Substitutions in a nanobody directed at a YdhR family protein

The site on this YdhR family protein from Paracoccaceae poses a problem of mixed chemistry. Across a helical stretch, a loop and a strand, hydrophobic side chains lie among arginines and acidic residues, so a binder must cover nonpolar surface while accommodating charges of both signs.

Target sequence: MIRPAFLLPRPLGGLALVEALFRRPDTPAPDGSTRGWGERISSAVAKLLMRGIAAGYSAKSDPPQGPQGGPVMLHITFRYTDLPERFRREMDEAAPFLSHVPGLISKLWAEDGAGQAAGNYLFDCRRNARMYLDEIFARGPGADPRILDVSIRILDVLTGPSRMTRALP

Starting nanobody (VHH) sequence: EVQLVESGGGLVQAGGSLGLSCSASGLTEPAYMSGWYRQAPGKQREFVARIVGRGYTVYADTVKGRFTISRDNAKNTVYLQMNSLKPEDTAVYYCSSLVFDSPDYWGQGTLVTVSS

Structure prediction before any mutation:
């Protein structure tokens, strides 16, 4: 556990956020030989959060999208061509930043150790799931040539059965 | 109903160029991710290129530097410009589009033949 260095009240607070924002602007080639999707997610989340801070308003304080926007499940599957160890380091890099994605309630990270991965995300509403896809996923795994066969579904959560089986708070 | 129609396939000499397009009809919103795949006789379908979100592009190593994917969201059309073609690029090329809340859509394919 690396929580002593990570567990500060703001483990993603000012210092980590600043470091992710001020990464060098020159990026490795799209073939990804030096920079992976984990760092790309970290940078994308940091930029999203700073956009809200710089504007003086939260990015999620946008106009109402309508009276109904119940929770959704975002289900993403893909294959990866990296070694499983490197893929796991990408997840370790991304996960702390992903925990700050607006509207993300929970995420199960899963893989078979042989090149197939899945994520089940619970979002508070469809709009926030789409924002994650546009601002974070597309810049991270979506733009990484080592990530293949991407499948994405956004499904309305059936709240009754889901609470009955402890999948909603 | 959503339909994807590929066009631009044909016969071309090695070293030549060919532009493919994929026109989508029936979409209620622009595709989030669109891509090109190809299948040569006796081989599995393989990834060629994709364009994601606001324009992030990804290419297979075998085509990097020679092929360019692009998109016109106003026309719901995805393009694949293929330069410096080789006989091993001979295949049926398929486009696909992913729209949120829907299964992936696929075209029926367009044949590209590169003669030596």
């Amino acid at each position: 556990m690396i929580r002593p260095a990570f567990l500060l009240p703001r483990p993603l607070g000012g210092l980590a956020l600043v470091e992710a924002l001020f990464r060098r602007p020159d990026t490795p080639a799209p073939d990804g030989s030096t920079r992976g999707w984990g760092e790309r997610i970290s940078s994308a989340v940091a930029k999203l959060l700073m956009r809200g801070i710089a504007a003086g308003y939260s990015a999620k304080s946008d106009p109402p999208q309508g009276p109904q926007g119940g929770p959704v499940m975002l289900h993403i599957t893909f294959r990866y061509t990296d070694l499983p160890e490197r893929f796991r380091r990408e997840m370790d890099e991304a996960a702390p930043f992903l925990s700050h994605v607006p509207g993300l309630i929970s995420k199960l990270w899963a893989e078979d150790g042989a090149g197939q991965a899945a994520g089940n995300y619970l979002f508070d509403c469809r709009r926030n799931a789409r924002m994650y896809l546009d601002e974070i996923f597309a810049r991270g795994p979506g733009a990484d040539p080592r990530i293949l066969d991407v499948s994405i579904r956004i499904l309305d959560v059936l709240t009754g059965p889901s609470r009955m089986t402890r999948a909603l708070p | 109903e959503v339909q994807l129609v590929e066009s631009g396939g044909g016969l071309v000499q090695a070293g030549g160029s060919l532009g493919l397009s994929c026109s989508a009809s029936g979409l209620t919103e622009p595709a989030y991710m669109s891509g090109w795949y190809r299948q040569a006789p006796g081989k599995q379908r393989e990834f060629v290129a994709r364009i994601v979100g606001r324009g992030y592009t990804v290419y297979a190593d075998t085509v990097k530097g020679r092929f360019t994917i692009s998109r016109d969201n106003a026309k719901n059309t995805v393009y694949l410009q293929m330069n410096s073609l080789k006989p091993e690029d001979t295949a049926v090329y398929y486009c696909s589009s992913l729209v949120f809340d829907s299964p992936d859509y696929w075209g029926q394919g367009t044949l590209v033949t590169v003669s030596s």

All structures and binding outcomes described here are computational predictions, not measurements. Residues are numbered sequentially along each chain, not by an antibody scheme. Each step makes substitutions in the parent, the best binder up to that point.

Step 1. V52F leaves predicted affinity about the same. In CDR2, phenylalanine rests against target A138 and G142, just as valine does, so the larger side chain finds no new partner. Contacts shift elsewhere without net benefit, and valine stays.

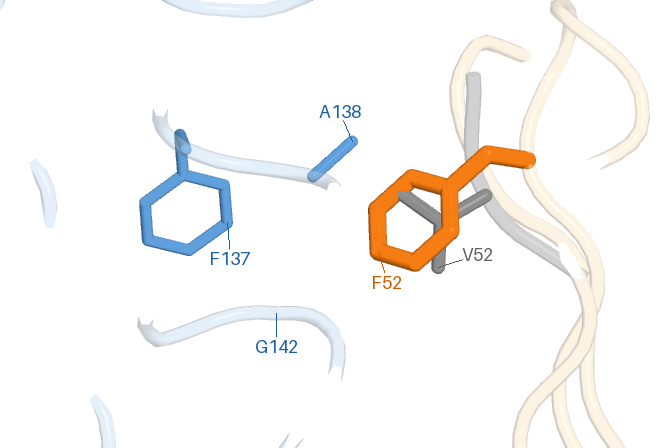
V52F beside target F137, A138 and G142, with the old side chain in gray, the new one in orange and target residues in blue. The close-ups each come from a single predicted structure, whose polar contacts are dashed; a bond that most other predictions lack is treated as absent in the text.

Step 2. D101N increases predicted affinity. The CDR3 aspartate forms salt bridges with target R126 and R130. Asparagine instead lies along the target strand, making backbone hydrogen bonds with I152, R153 and I154 and packing against R153 and I154. Binder E29 also loses its salt bridge to target R130, so pairing with the strand appears to be worth more than these charge pairs. The variant becomes the parent.

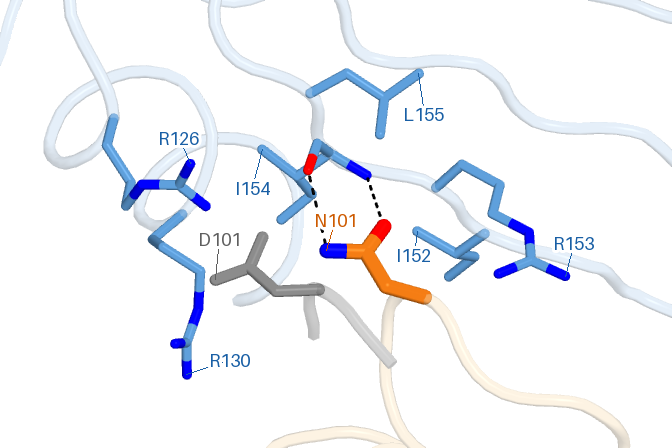
D101N with target R126, R130 and I152 to L155.

Step 3. Y32V+Y56W+N101L causes a large predicted loss and is discarded. The variant cannot be placed reliably on the target. In the parent, Y32 of CDR1 sits against target L133, F137 and I152, Y56 of CDR2 hydrogen-bonds to target R139, and N101 holds the strand. All change together, so the loss cannot be assigned to any one.

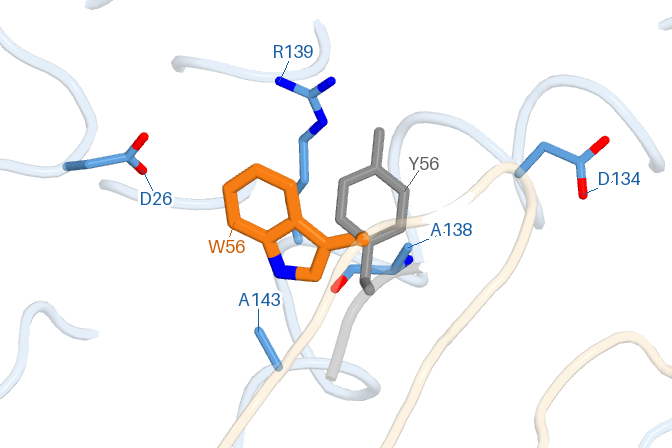
Y56W near target D26, A138, R139 and A143.

Step 4. R50Y is predicted to destabilize the complex greatly. The CDR2 arginine hydrogen-bonds to the backbone of target P141, G142, D144 and I147, where the helix gives way to a loop. With tyrosine, no dependable binding mode emerges, probably because a hydroxyl cannot replace a guanidinium group as a donor to several carbonyls. Arginine is retained.

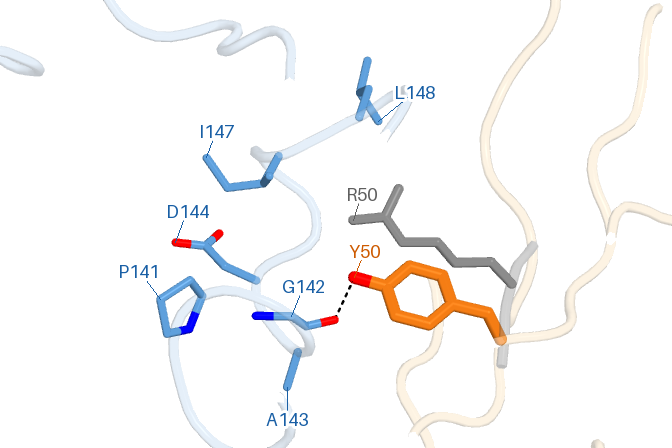
R50Y with target P141 to D144, I147 and L148.

Step 5. S102E has no appreciable effect on predicted affinity. Serine at this CDR3 position only grazes target R153. Glutamate forms a hydrogen bond to it through the backbone, which needs no particular side chain. The parent is unchanged.

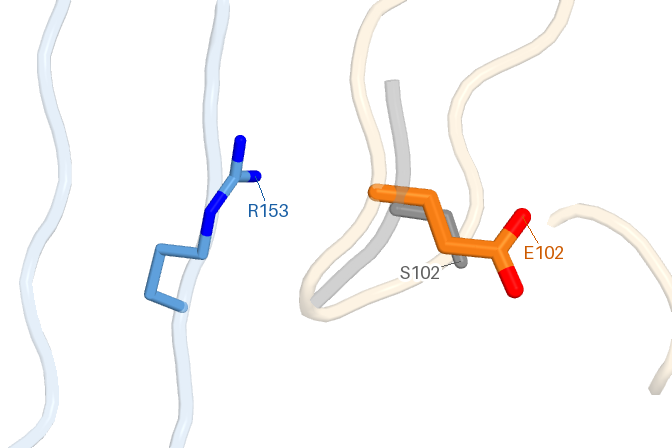
S102E next to target R153.

Step 6. With Y32D+R50L+Y59F, predicted affinity decreases sharply, and the parent stands. The variant's position on the target is uncertain. Leucine cannot make the hydrogen bonds of binder R50, and aspartate puts a charge where binder Y32 meets hydrophobic residues. Either seems a likelier cause than the change at binder Y59, which hardly reaches target P145.

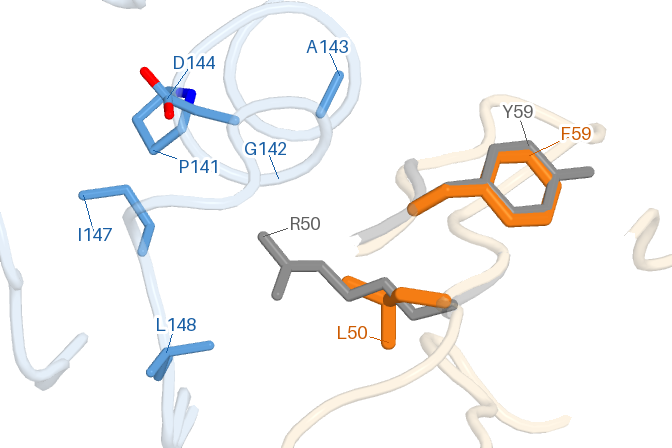
R50L and Y59F, overlaid on the parent's pose, with target P141 to D144, I147 and L148.

Step 7. R50Y+Y56K+F100N gives a large predicted loss and is dropped. No credible complex is obtained. Binder F100, in CDR3, normally contacts target R130, L133, I152 and I154, a mostly nonpolar patch that asparagine would suit poorly. However, R50Y alone does comparable damage in step 4, so little can be concluded about the other substitutions.

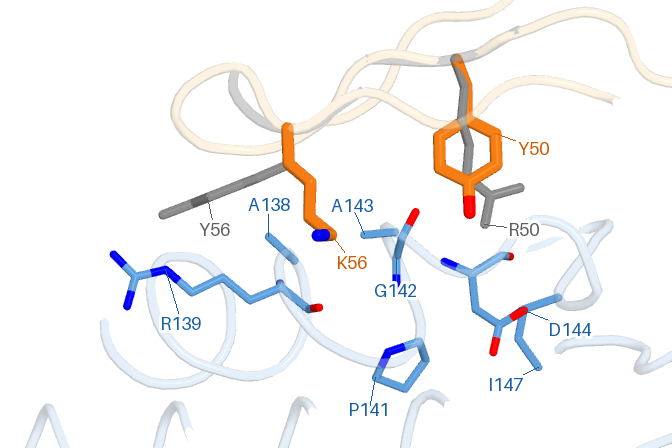
R50Y and Y56K, superimposed on the parent's pose, near target A138, R139, G142, D144 and I147.

Step 8. F100I is predicted to stabilize the complex and is carried forward. Isoleucine keeps the contacts with target R130, I152 and I154 but gives up L133, while binder S102 gains a backbone hydrogen bond to target R153. A compact hydrophobic side chain may let CDR3 settle more closely along the strand.

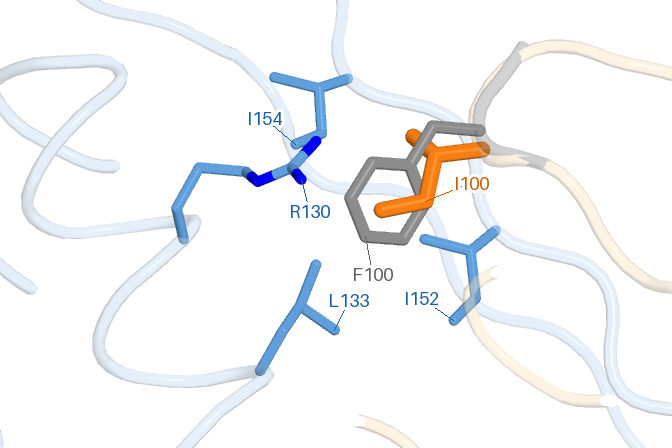
F100I among target R130, L133, I152 and I154.

Step 9. R54P+L98I+S102P decreases predicted affinity and is not kept. Binder P54 meets target D134, but in CDR3, I98 retains target V150 and loses I152. Binder P102 touches target R153 without the former backbone hydrogen bond, and neighboring N101 no longer packs against the strand. Poorer strand contact is a plausible cause, although no substitution is isolated.

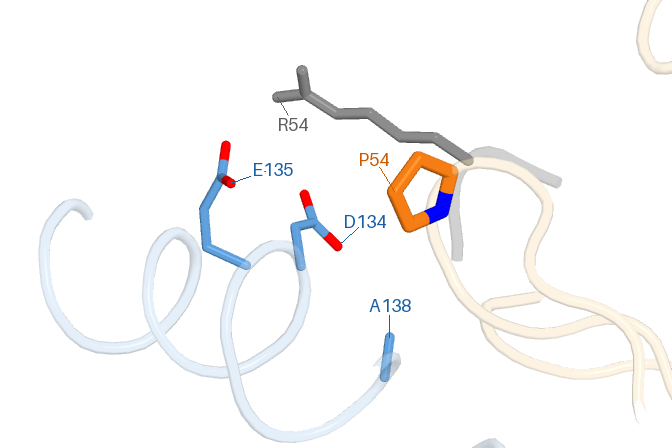
R54P beside target D134, E135 and A138.

Step 10. L98M+S102E+D104R brings a predicted gain, and all three CDR3 substitutions enter the parent. Methionine covers target V150 and I152 as leucine does, and E102 only brushes target R153. The clearest change is at binder position 104, where aspartate makes almost no contact but arginine lies against target D149 and hydrogen-bonds to the V150 backbone. Removing a negative charge near D149 may help, though this substitution is not tested alone.

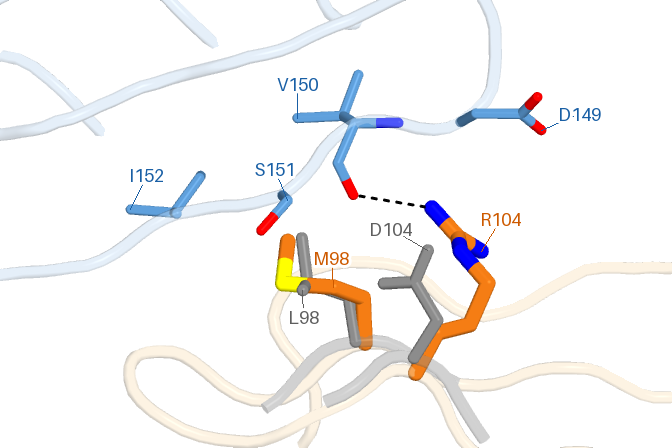
L98M and D104R along target D149 to I152.

Step 11. Y56R+Y59N+P103A yields neither a predicted gain nor a loss, so the parent remains. Binder R56 trades the tyrosine's hydrogen bond to target R139 for a salt bridge with target D26, but it also approaches the positive charges of target R40 and R139. These effects may cancel. Binder positions 59 and 103 stay at the fringe of the interface.

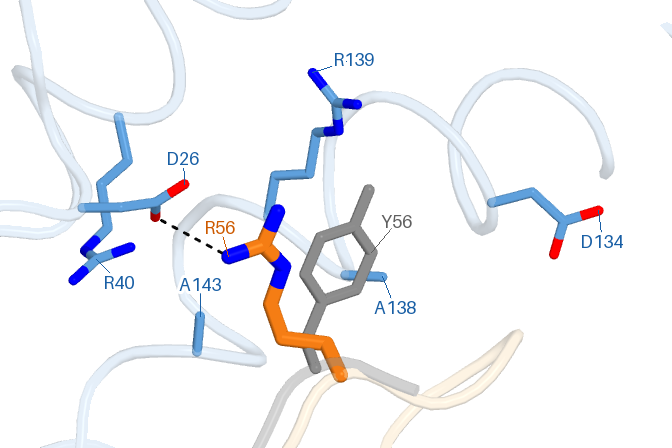
Y56R with target D26, R40, R139 and A143.

Step 12. After R54N, predicted affinity is essentially unchanged. The CDR2 arginine's salt bridge with target E135 gives way to faint contacts with D134, A138 and R139, suggesting that this charge pair contributes little. The substitution is not adopted.

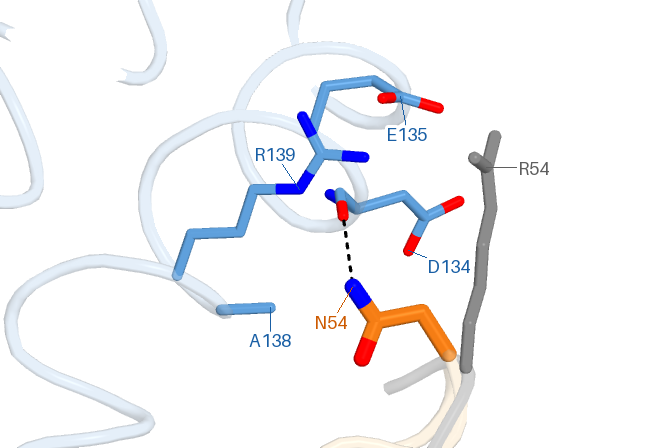
R54N near target D134, E135, A138 and R139.

Step 13. Y32N+R50N+I100P is predicted to destabilize the complex severely and is rejected. The modelled arrangement is too uncertain to assign new contacts. The variant lacks the tyrosine that hydrogen-bonds to the backbone of target L133 and A138, the arginine that engages the loop, and the isoleucine that covers target I152 and I154. Their separate costs are unknown.

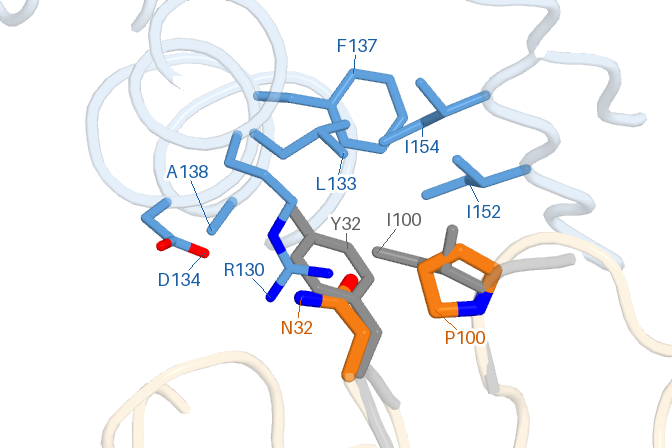
Y32N and I100P, placed on the parent's pose, with target L133, F137, A138, I152 and I154.

Step 14. Y56I+M98L+R104T leaves predicted affinity level, and the parent is kept. Isoleucine contacts target A138, R139 and A143, and leucine preserves the packing with target V150 and I152. Threonine loses the arginine's hold on target D149 and V150, while binder R54 and I100 gain contacts with the helix. Neither M98 nor R104 of the binder appears essential, which would fit a gain in step 10 that comes from removing the aspartate.

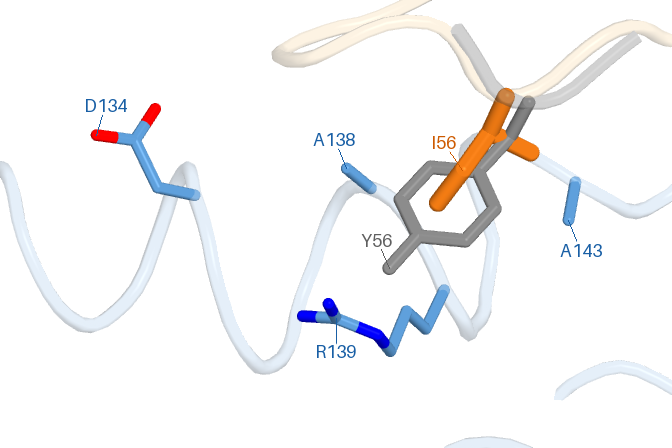
Y56I beside target D134, A138, R139 and A143.

Step 15. N101R produces a steep decrease in predicted affinity. Arginine still touches target I154 but loses the hydrogen bonds to the strand and brings its charge close to target R126. Binder I100 also shifts from target I152 toward R130 and L133. A restored salt bridge between binder E29 and target R130 does not compensate, and asparagine stays.

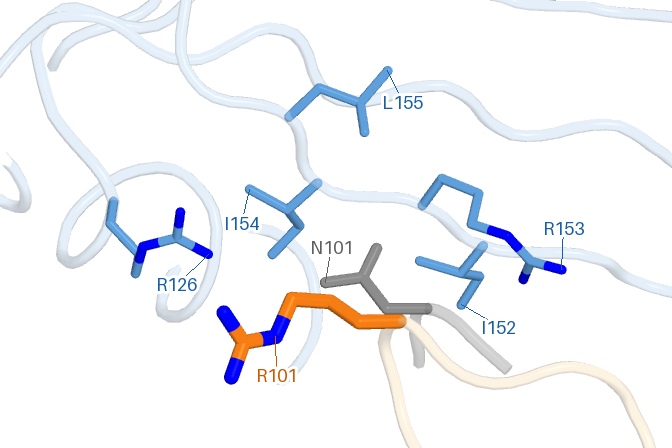
N101R with target R126 and I152 to L155.

Step 16. Y56I alone makes little difference to predicted affinity and is not carried forward. Isoleucine keeps the packing against target A138 and R139, so the tyrosine's ring and its hydrogen bond to R139 both seem dispensable.

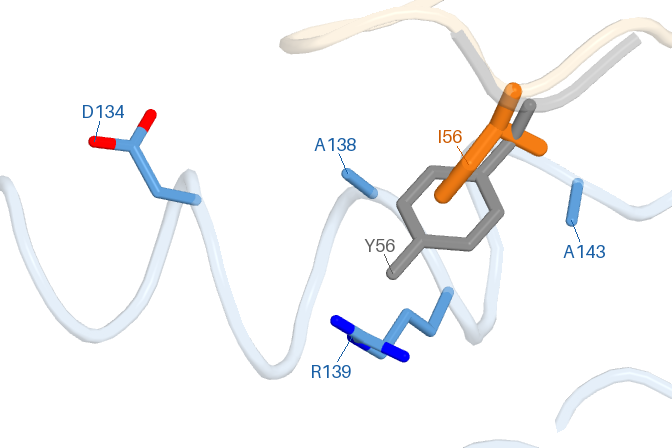
Y56I in the vicinity of target D134, A138, R139 and A143.

Step 17. With V52I+Y56V+P103G, predicted affinity holds steady, and the parent is retained. Binder I52 still meets target A138 and G142, V56 reaches only A138, and G103 remains marginal to target R153. These binder positions appear to tolerate changes in size.

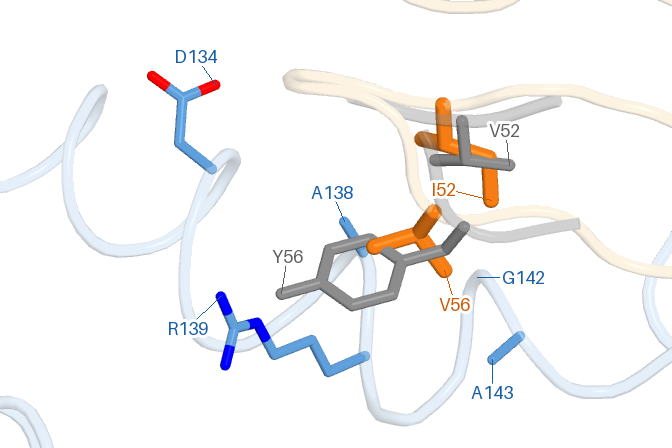
Y56V and V52I near target A138, R139, G142 and A143.

Step 18. N101W leads to a large predicted loss and is discarded. Tryptophan lies against target R126 and I154, but the hydrogen bonds to the strand disappear and binder I100 again leaves target I152. Because a neutral side chain fares as poorly as arginine, bulk and lost strand pairing seem a better explanation than charge repulsion alone.

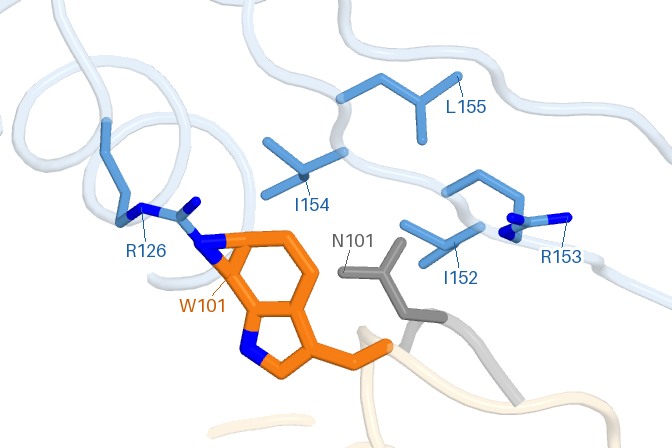
N101W with target R126 and I152 to L155.

The best design is the one from step 10, which carries L98M+F100I+D101N+S102E+D104R. Its interface is modelled with confidence, and its predicted affinity is far higher than that of the starting nanobody.

Final sequence: EVQLVESGGGLVQAGGSLGLSCSASGLTEPAYMSGWYRQAPGKQREFVARIVGRGYTVYADTVKGRFTISRDNAKNTVYLQMNSLKPEDTAVYYCSSMVINEPRYWGQGTLVTVSS

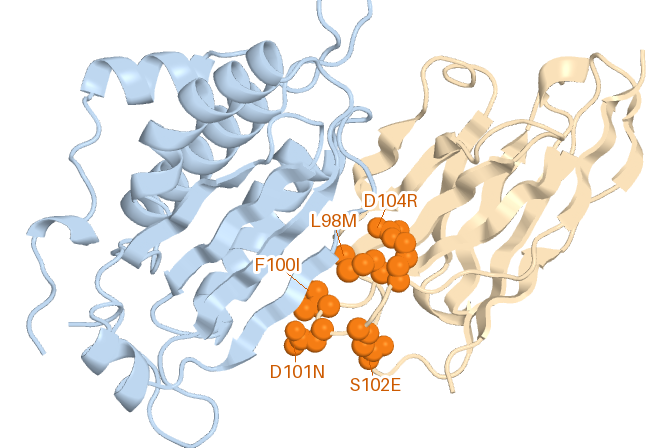
The final complex, with the target in pale blue, the binder in pale orange and side chains that differ from the start as orange spheres.

The predictions favor a binder that hydrogen-bonds to this target's backbone and covers the hydrophobic surface beside it. The evidence is strongest for a small neutral amide at binder position 101, paired with target I152 to I154, and for arginine at 50, engaging target G142, D144 and I147. Isoleucine is preferred to phenylalanine at binder position 100, and leucine or methionine at 98 suits target V150 and I152. Tyrosine at binder position 32 probably matters too, although it is only ever replaced alongside other important residues. A non-acidic residue at 104 may be helpful near target D149.

Binder positions 52, 54, 56, 59 and 103 accept some variation, and the salt bridges sampled here seem to add little. The changes to avoid, according to the predictions, are replacing binder R50, placing a bulky residue at 101, and combining substitutions that loosen CDR3 from the target strand.